# A nanobody against a DUF1033 family protein

The nanobody covers a largely acidic surface of its target, a DUF1033 family protein, where tryptophan and leucine side chains lie among aspartates and glutamates, along with a small basic patch.

Target sequence: MWRIVQLKSDAEPWWFLDGWESDIVKEWTFETKKDSFTFYKELMEEQLLKYEKVRVKRGTQSAFWNADEFFFCDDCDEDLQVYHGFILFQQQMPFTKNHMTDDEKRFFDSIFTQQKEA

Starting nanobody: QVQLQESGGGLVQAGGSLRLSCAASGFSIRGFLMGWYRQAPGKEREFVAAISIGGRARYADSVKGRFTISRDNAKNTVYLQMNSLKPEDTAVYYCAAIPPGTPDENAYWGQGTQVTVSS

All structures and binding effects described here are computed, not measured. Numbering is sequential along each chain and follows no antibody scheme.

At the start, the binder's CDR1 meets target W15 and E78, CDR2 reaches from target D10 and L17 to L80, and CDR3 touches target W15, R55 and Y83. Each design is built on, and compared with, the best so far, called the working design.

## CDR1 and CDR2

The binder with G54S should bind more avidly than the starting design. In CDR2, glycine only grazes target D10, C76 and L80, whereas serine hydrogen-bonds to D10. The benefit could come from that bond or simply from replacing a flexible glycine with a small side chain. G54S is carried forward.

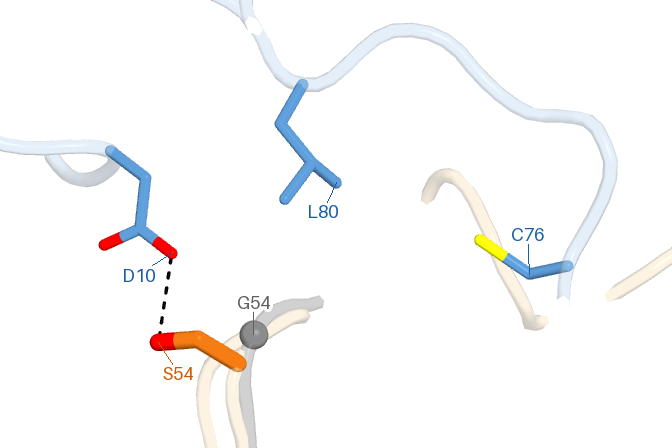
G54S beside target D10, C76 and L80, with the old side chain gray, the new one orange and target residues blue. The close-ups each come from a single predicted structure, whose polar contacts are dashed; the discussion ignores those that don't recur across predictions.

The predicted outcome for G31R+I53M is a wash. In CDR1, R31 adds a salt bridge to target E78, while in CDR2 methionine rests against target L80 as isoleucine does. The new charge pair may only repay the cost of shedding water. Neither substitution is kept.

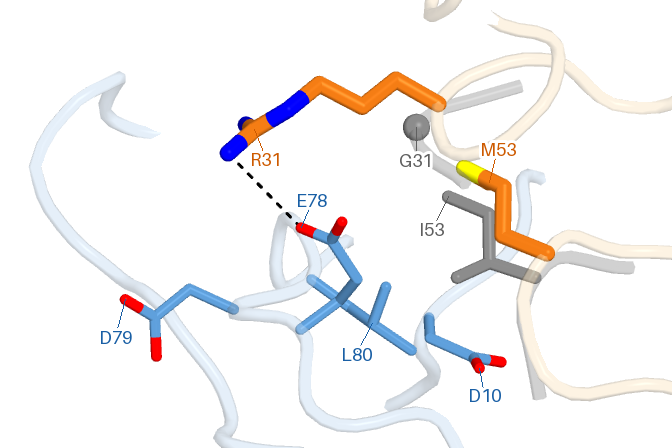
G31R+I53M with target D10, E78, D79 and L80.

With R30K+R58G, the target is expected to find the binder a much tighter partner. In CDR1, K30 lies against target E78 and forms a salt bridge, which arginine makes in the starting design but not the working one. In CDR2, G58 gives up arginine's packing against target F16 and L17. Meanwhile, binder F47 gains contact with target W15, and binder I53 with target E78. Removing a bulky arginine may let the surfaces settle together, but neither substitution is tested alone. Both are kept.

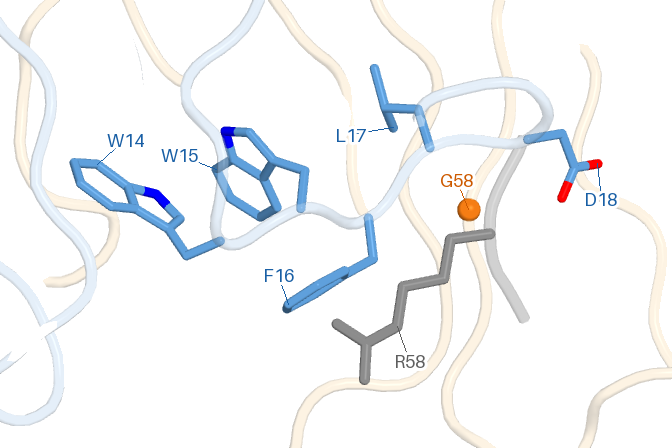
R58G beside target W14, W15, F16, L17 and D18.

L33F is predicted to preserve affinity. This CDR1 leucine lies against target W15, and phenylalanine keeps that contact while also reaching target A11. Either hydrophobic side chain appears adequate, and L33 stays.

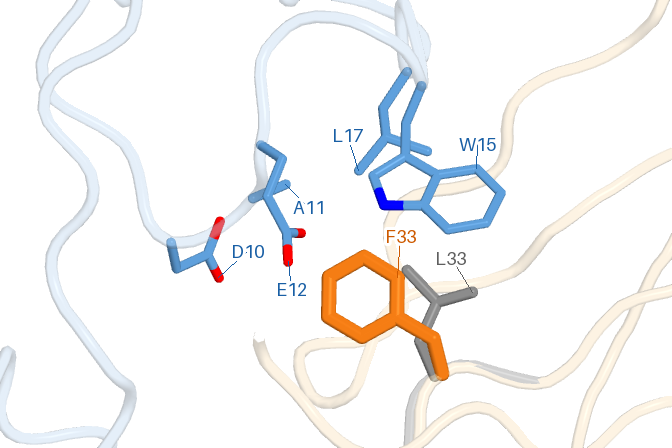
L33F among target residues including A11 and W15.

## Polar contacts across the three loops

The binder with K30V+G101H should bind less avidly than the working design. Valine still touches target E78 but cannot form a salt bridge, and binder I53 loses its contact there. In CDR3, H101 trades a backbone hydrogen bond to target Y83 for bonding and packing with target Q81, while binder P100 takes over the Y83 bond. Either substitution could be responsible, and both are dropped.

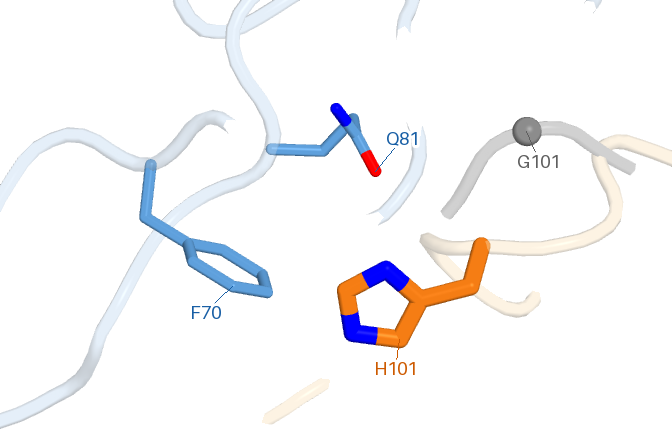
G101H near target F70 and Q81, with the old binder overlaid on the new pose.

For S54D, the computed outcome is a loss. Aspartate gains packing against target L80, but replaces serine's hydrogen bond to target D10 with a close approach of like charges. Repulsion is the likely cost, and S54 stays.

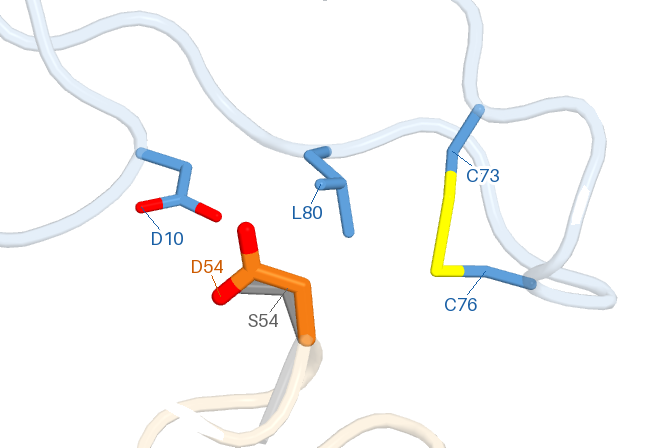
S54D beside target D10, C73, C76 and L80.

If E105Q is introduced, the target should find the binder an essentially unchanged partner. The CDR3 glutamate forms a salt bridge with target R55, whereas glutamine makes no lasting contact. That bridge seems to contribute little, and the working design stands.

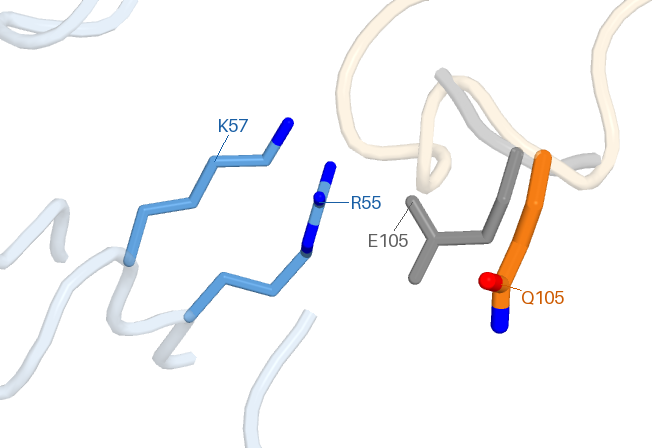
E105Q with target R55 and K57.

P100Q is predicted to enhance affinity. The CDR3 proline merely brushes target Y83. Glutamine hydrogen-bonds to the backbone of target D79 and Q81 and lies against L80 and Q81, while binder K30 gains a salt bridge to target D77. An amide can both donate and accept hydrogen bonds, which probably suits this target strand. P100Q joins the working design.

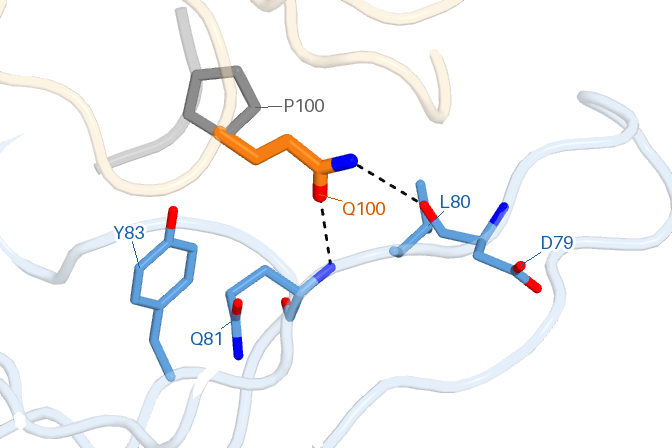
P100Q beside target D79, L80, Q81 and Y83.

The binder with E105D should bind about as avidly as the working design. The shorter acid still pairs with target R55, although binder P103 loses contact with that arginine and binder D104 loses its bridge to target K57. These contacts appear to count for little. E105 stays.

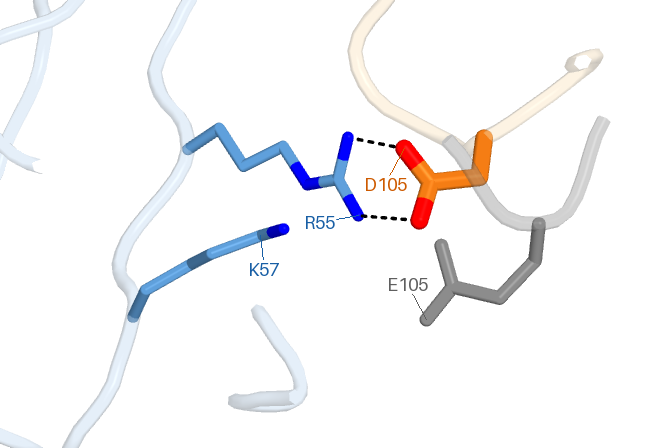
E105D with target R55 and K57.

## Around target D10 and Y83

The modelled result for R56N is neither gain nor loss. In CDR2, asparagine keeps arginine's packing against target L17 but forfeits the salt bridges to target D10 and D23. The contacts do not explain why this costs so little. R56 is retained.

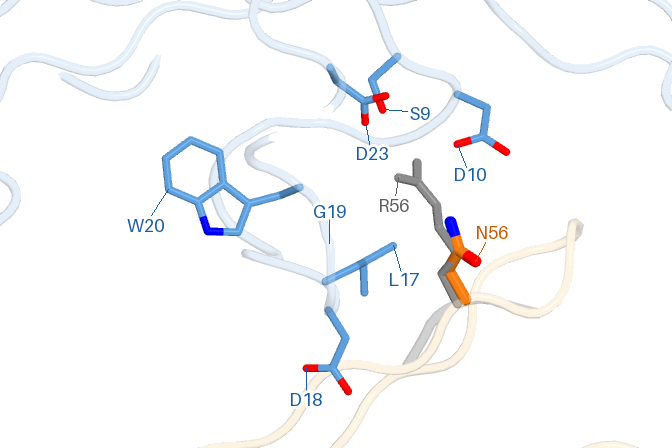
R56N among target residues including D10, L17 and D23.

With S52Y, the target is expected to find the binder a far looser partner. The CDR2 serine scarcely reaches target D10 and L17. Tyrosine presses against both and against target A11, and hydrogen-bonds to the D10 backbone. Despite the added contacts, the ring may be too large to fit without strain. S52 stays.

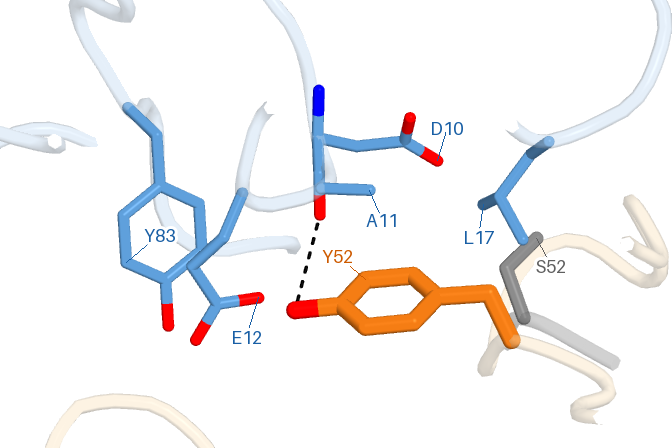
S52Y with target D10, A11, E12, L17 and Y83.

G101I is predicted to reduce affinity. Isoleucine only skims target W65, and the backbone hydrogen bond to target Y83 passes from binder position 101 to Q100. The H101 design shows a similar shift, suggesting that glycine permits a CDR3 shape that larger residues disturb. G101 is retained.

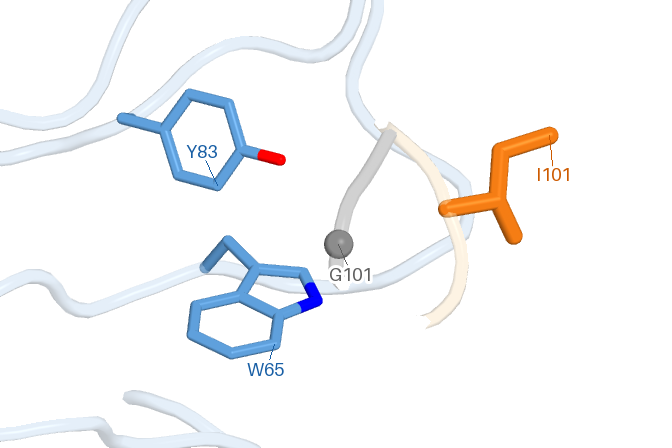
G101I near target W65 and Y83.

## Around target W15

The binder with A50L should bind about as well as the working design. This CDR2 position touches target W15 with either side chain. With leucine, binder L33 and I98 lose contact with the tryptophan while binder D104 gains it, so packing seems merely redistributed. A50 stays.

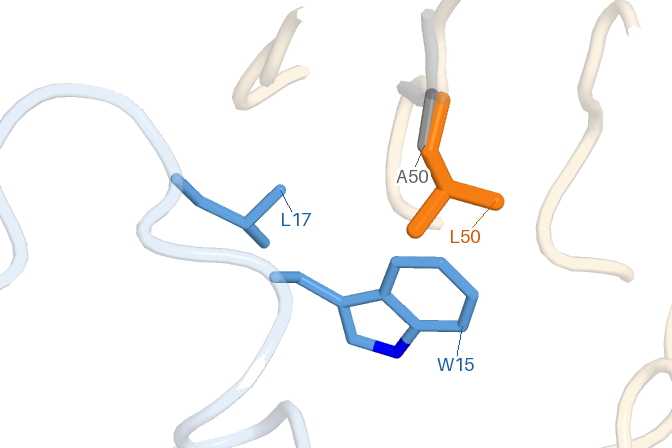
A50L beside target W15 and L17.

For A50Y+E105D, the predicted outcome is a large loss. Tyrosine lies against target W15 and L17, binder L33 loses its W15 contact, and D105 makes no bridge to target R55. Since E105D alone is about neutral, crowding by the tyrosine is the likelier cause. Neither is kept.

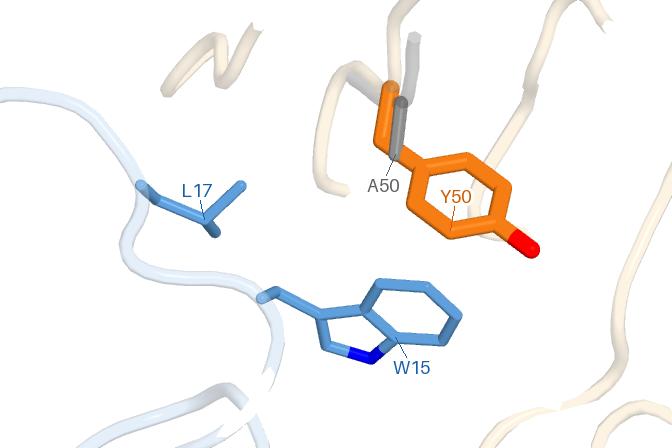
A50Y beside target W15 and L17.

## The basic patch and the acidic residues

If L33I+P103G is introduced, the target should find the binder a looser partner. I33 still touches target W15, while in CDR3 glycine exchanges proline's packing against target R55 for a backbone hydrogen bond. A more flexible loop or a poorer fit of the β-branched isoleucine could be responsible. Both substitutions are dropped.

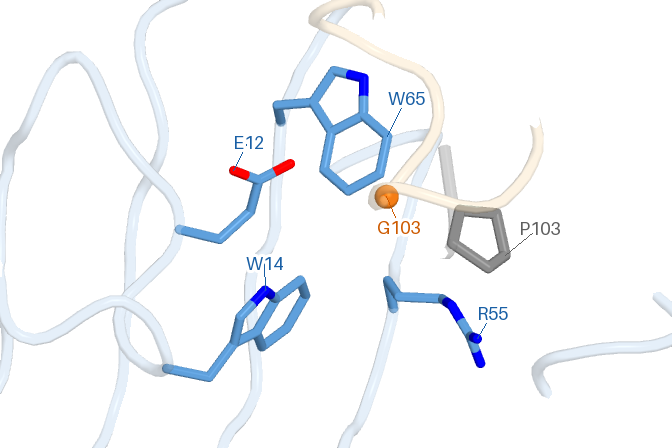
P103G near target E12, W14, R55 and W65, with the old binder overlaid on the new pose.

G31S+D104P is predicted to leave affinity about the same. S31 hydrogen-bonds to target E78, which glycine hardly reaches, and P104 trades a salt bridge with target K57 for packing against target R55. Binder P103 and E105 lose their R55 contacts, and binder K30 its bridge to target D77. Gains and losses may cancel, or all may be small. The pair is not adopted.

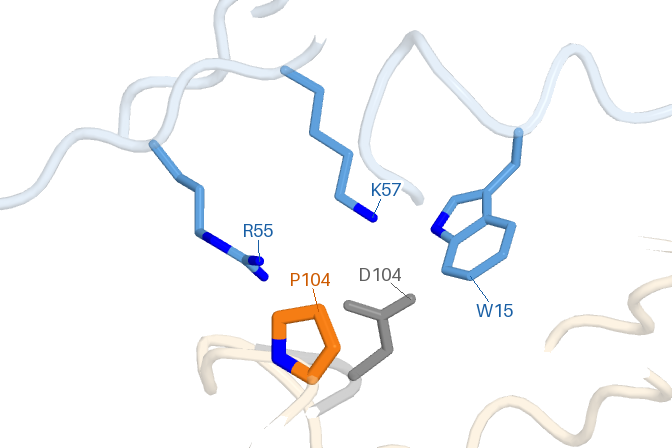
D104P with target W15, R55 and K57.

The binder with E105S should match the working design in affinity. Serine loses the salt bridge to target R55, and binder P103 also parts from that residue. As with glutamine, the charge appears dispensable. E105 stays.

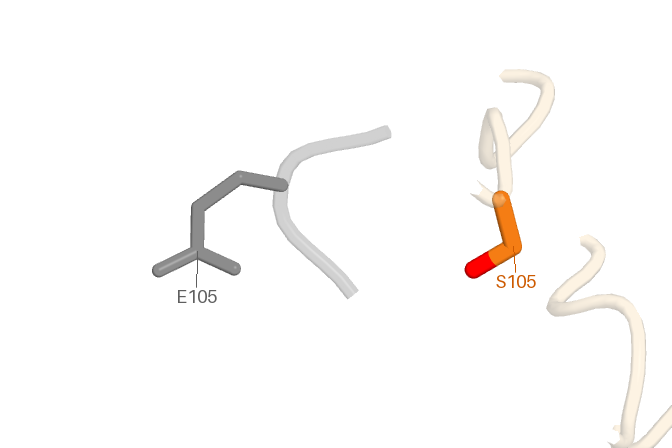
E105S, with the old binder overlaid on the new pose and no target residue close enough to draw.

The computed outcome for S54A is a wash. Alanine cannot make serine's hydrogen bond to target D10, and only grazes it and target C73, C76 and L80. Serine's advantage over glycine therefore probably owes more to a small side chain, or a steadier backbone, than to the bond. S54 is retained.

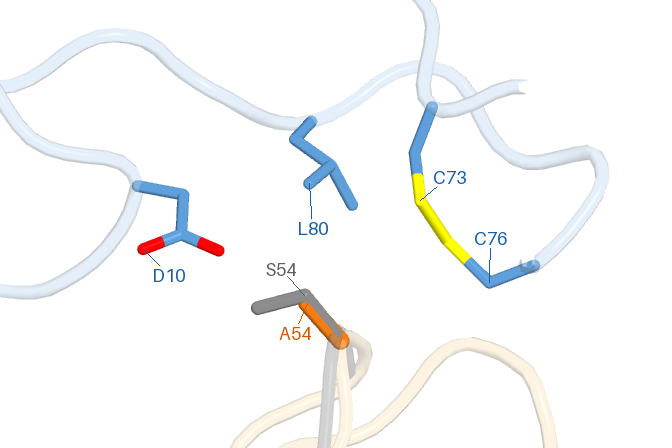
S54A beside target D10, C73, C76 and L80.

## The whole interface

The best design of the series carries R30K+G54S+R58G+P100Q. It is predicted to bind far better than the start, and its interface is modelled with confidence.

Final sequence: QVQLQESGGGLVQAGGSLRLSCAASGFSIKGFLMGWYRQAPGKEREFVAAISISGRAGYADSVKGRFTISRDNAKNTVYLQMNSLKPEDTAVYYCAAIPQGTPDENAYWGQGTQVTVSS

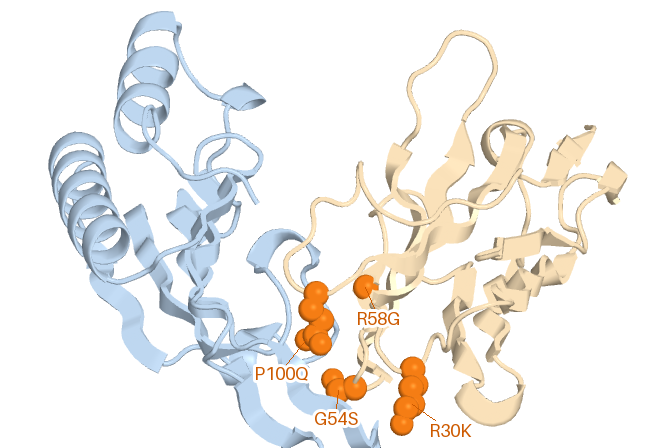
The final complex, with the target pale blue, the binder pale orange and side chains that differ from the start as orange spheres.

The predictions favor a binder that surrounds target W15 with hydrophobic side chains, here L33, F47, A50 and I98. Along target D77 to Q81, they favor a positive charge at binder position 30, a hydrophobic residue at 53 and a glutamine at 100 that bonds to the target backbone. Lysine at 30 and glycine at 58 are supported only as a pair. Backbone hydrogen bonds join binder A57 to target D18 and binder G101 to target Y83, and binder position 54 is best served by a small, uncharged side chain.

The predictions disfavor tyrosine at binder positions 50 and 52, a negative charge at 54 beside target D10, and bulky replacements for binder G101. The salt bridges from binder positions 56, 104 and 105 appear dispensable in the designs tried. On this surface, modelled binding seems to depend more on how well a side chain fits than on how many contacts it adds.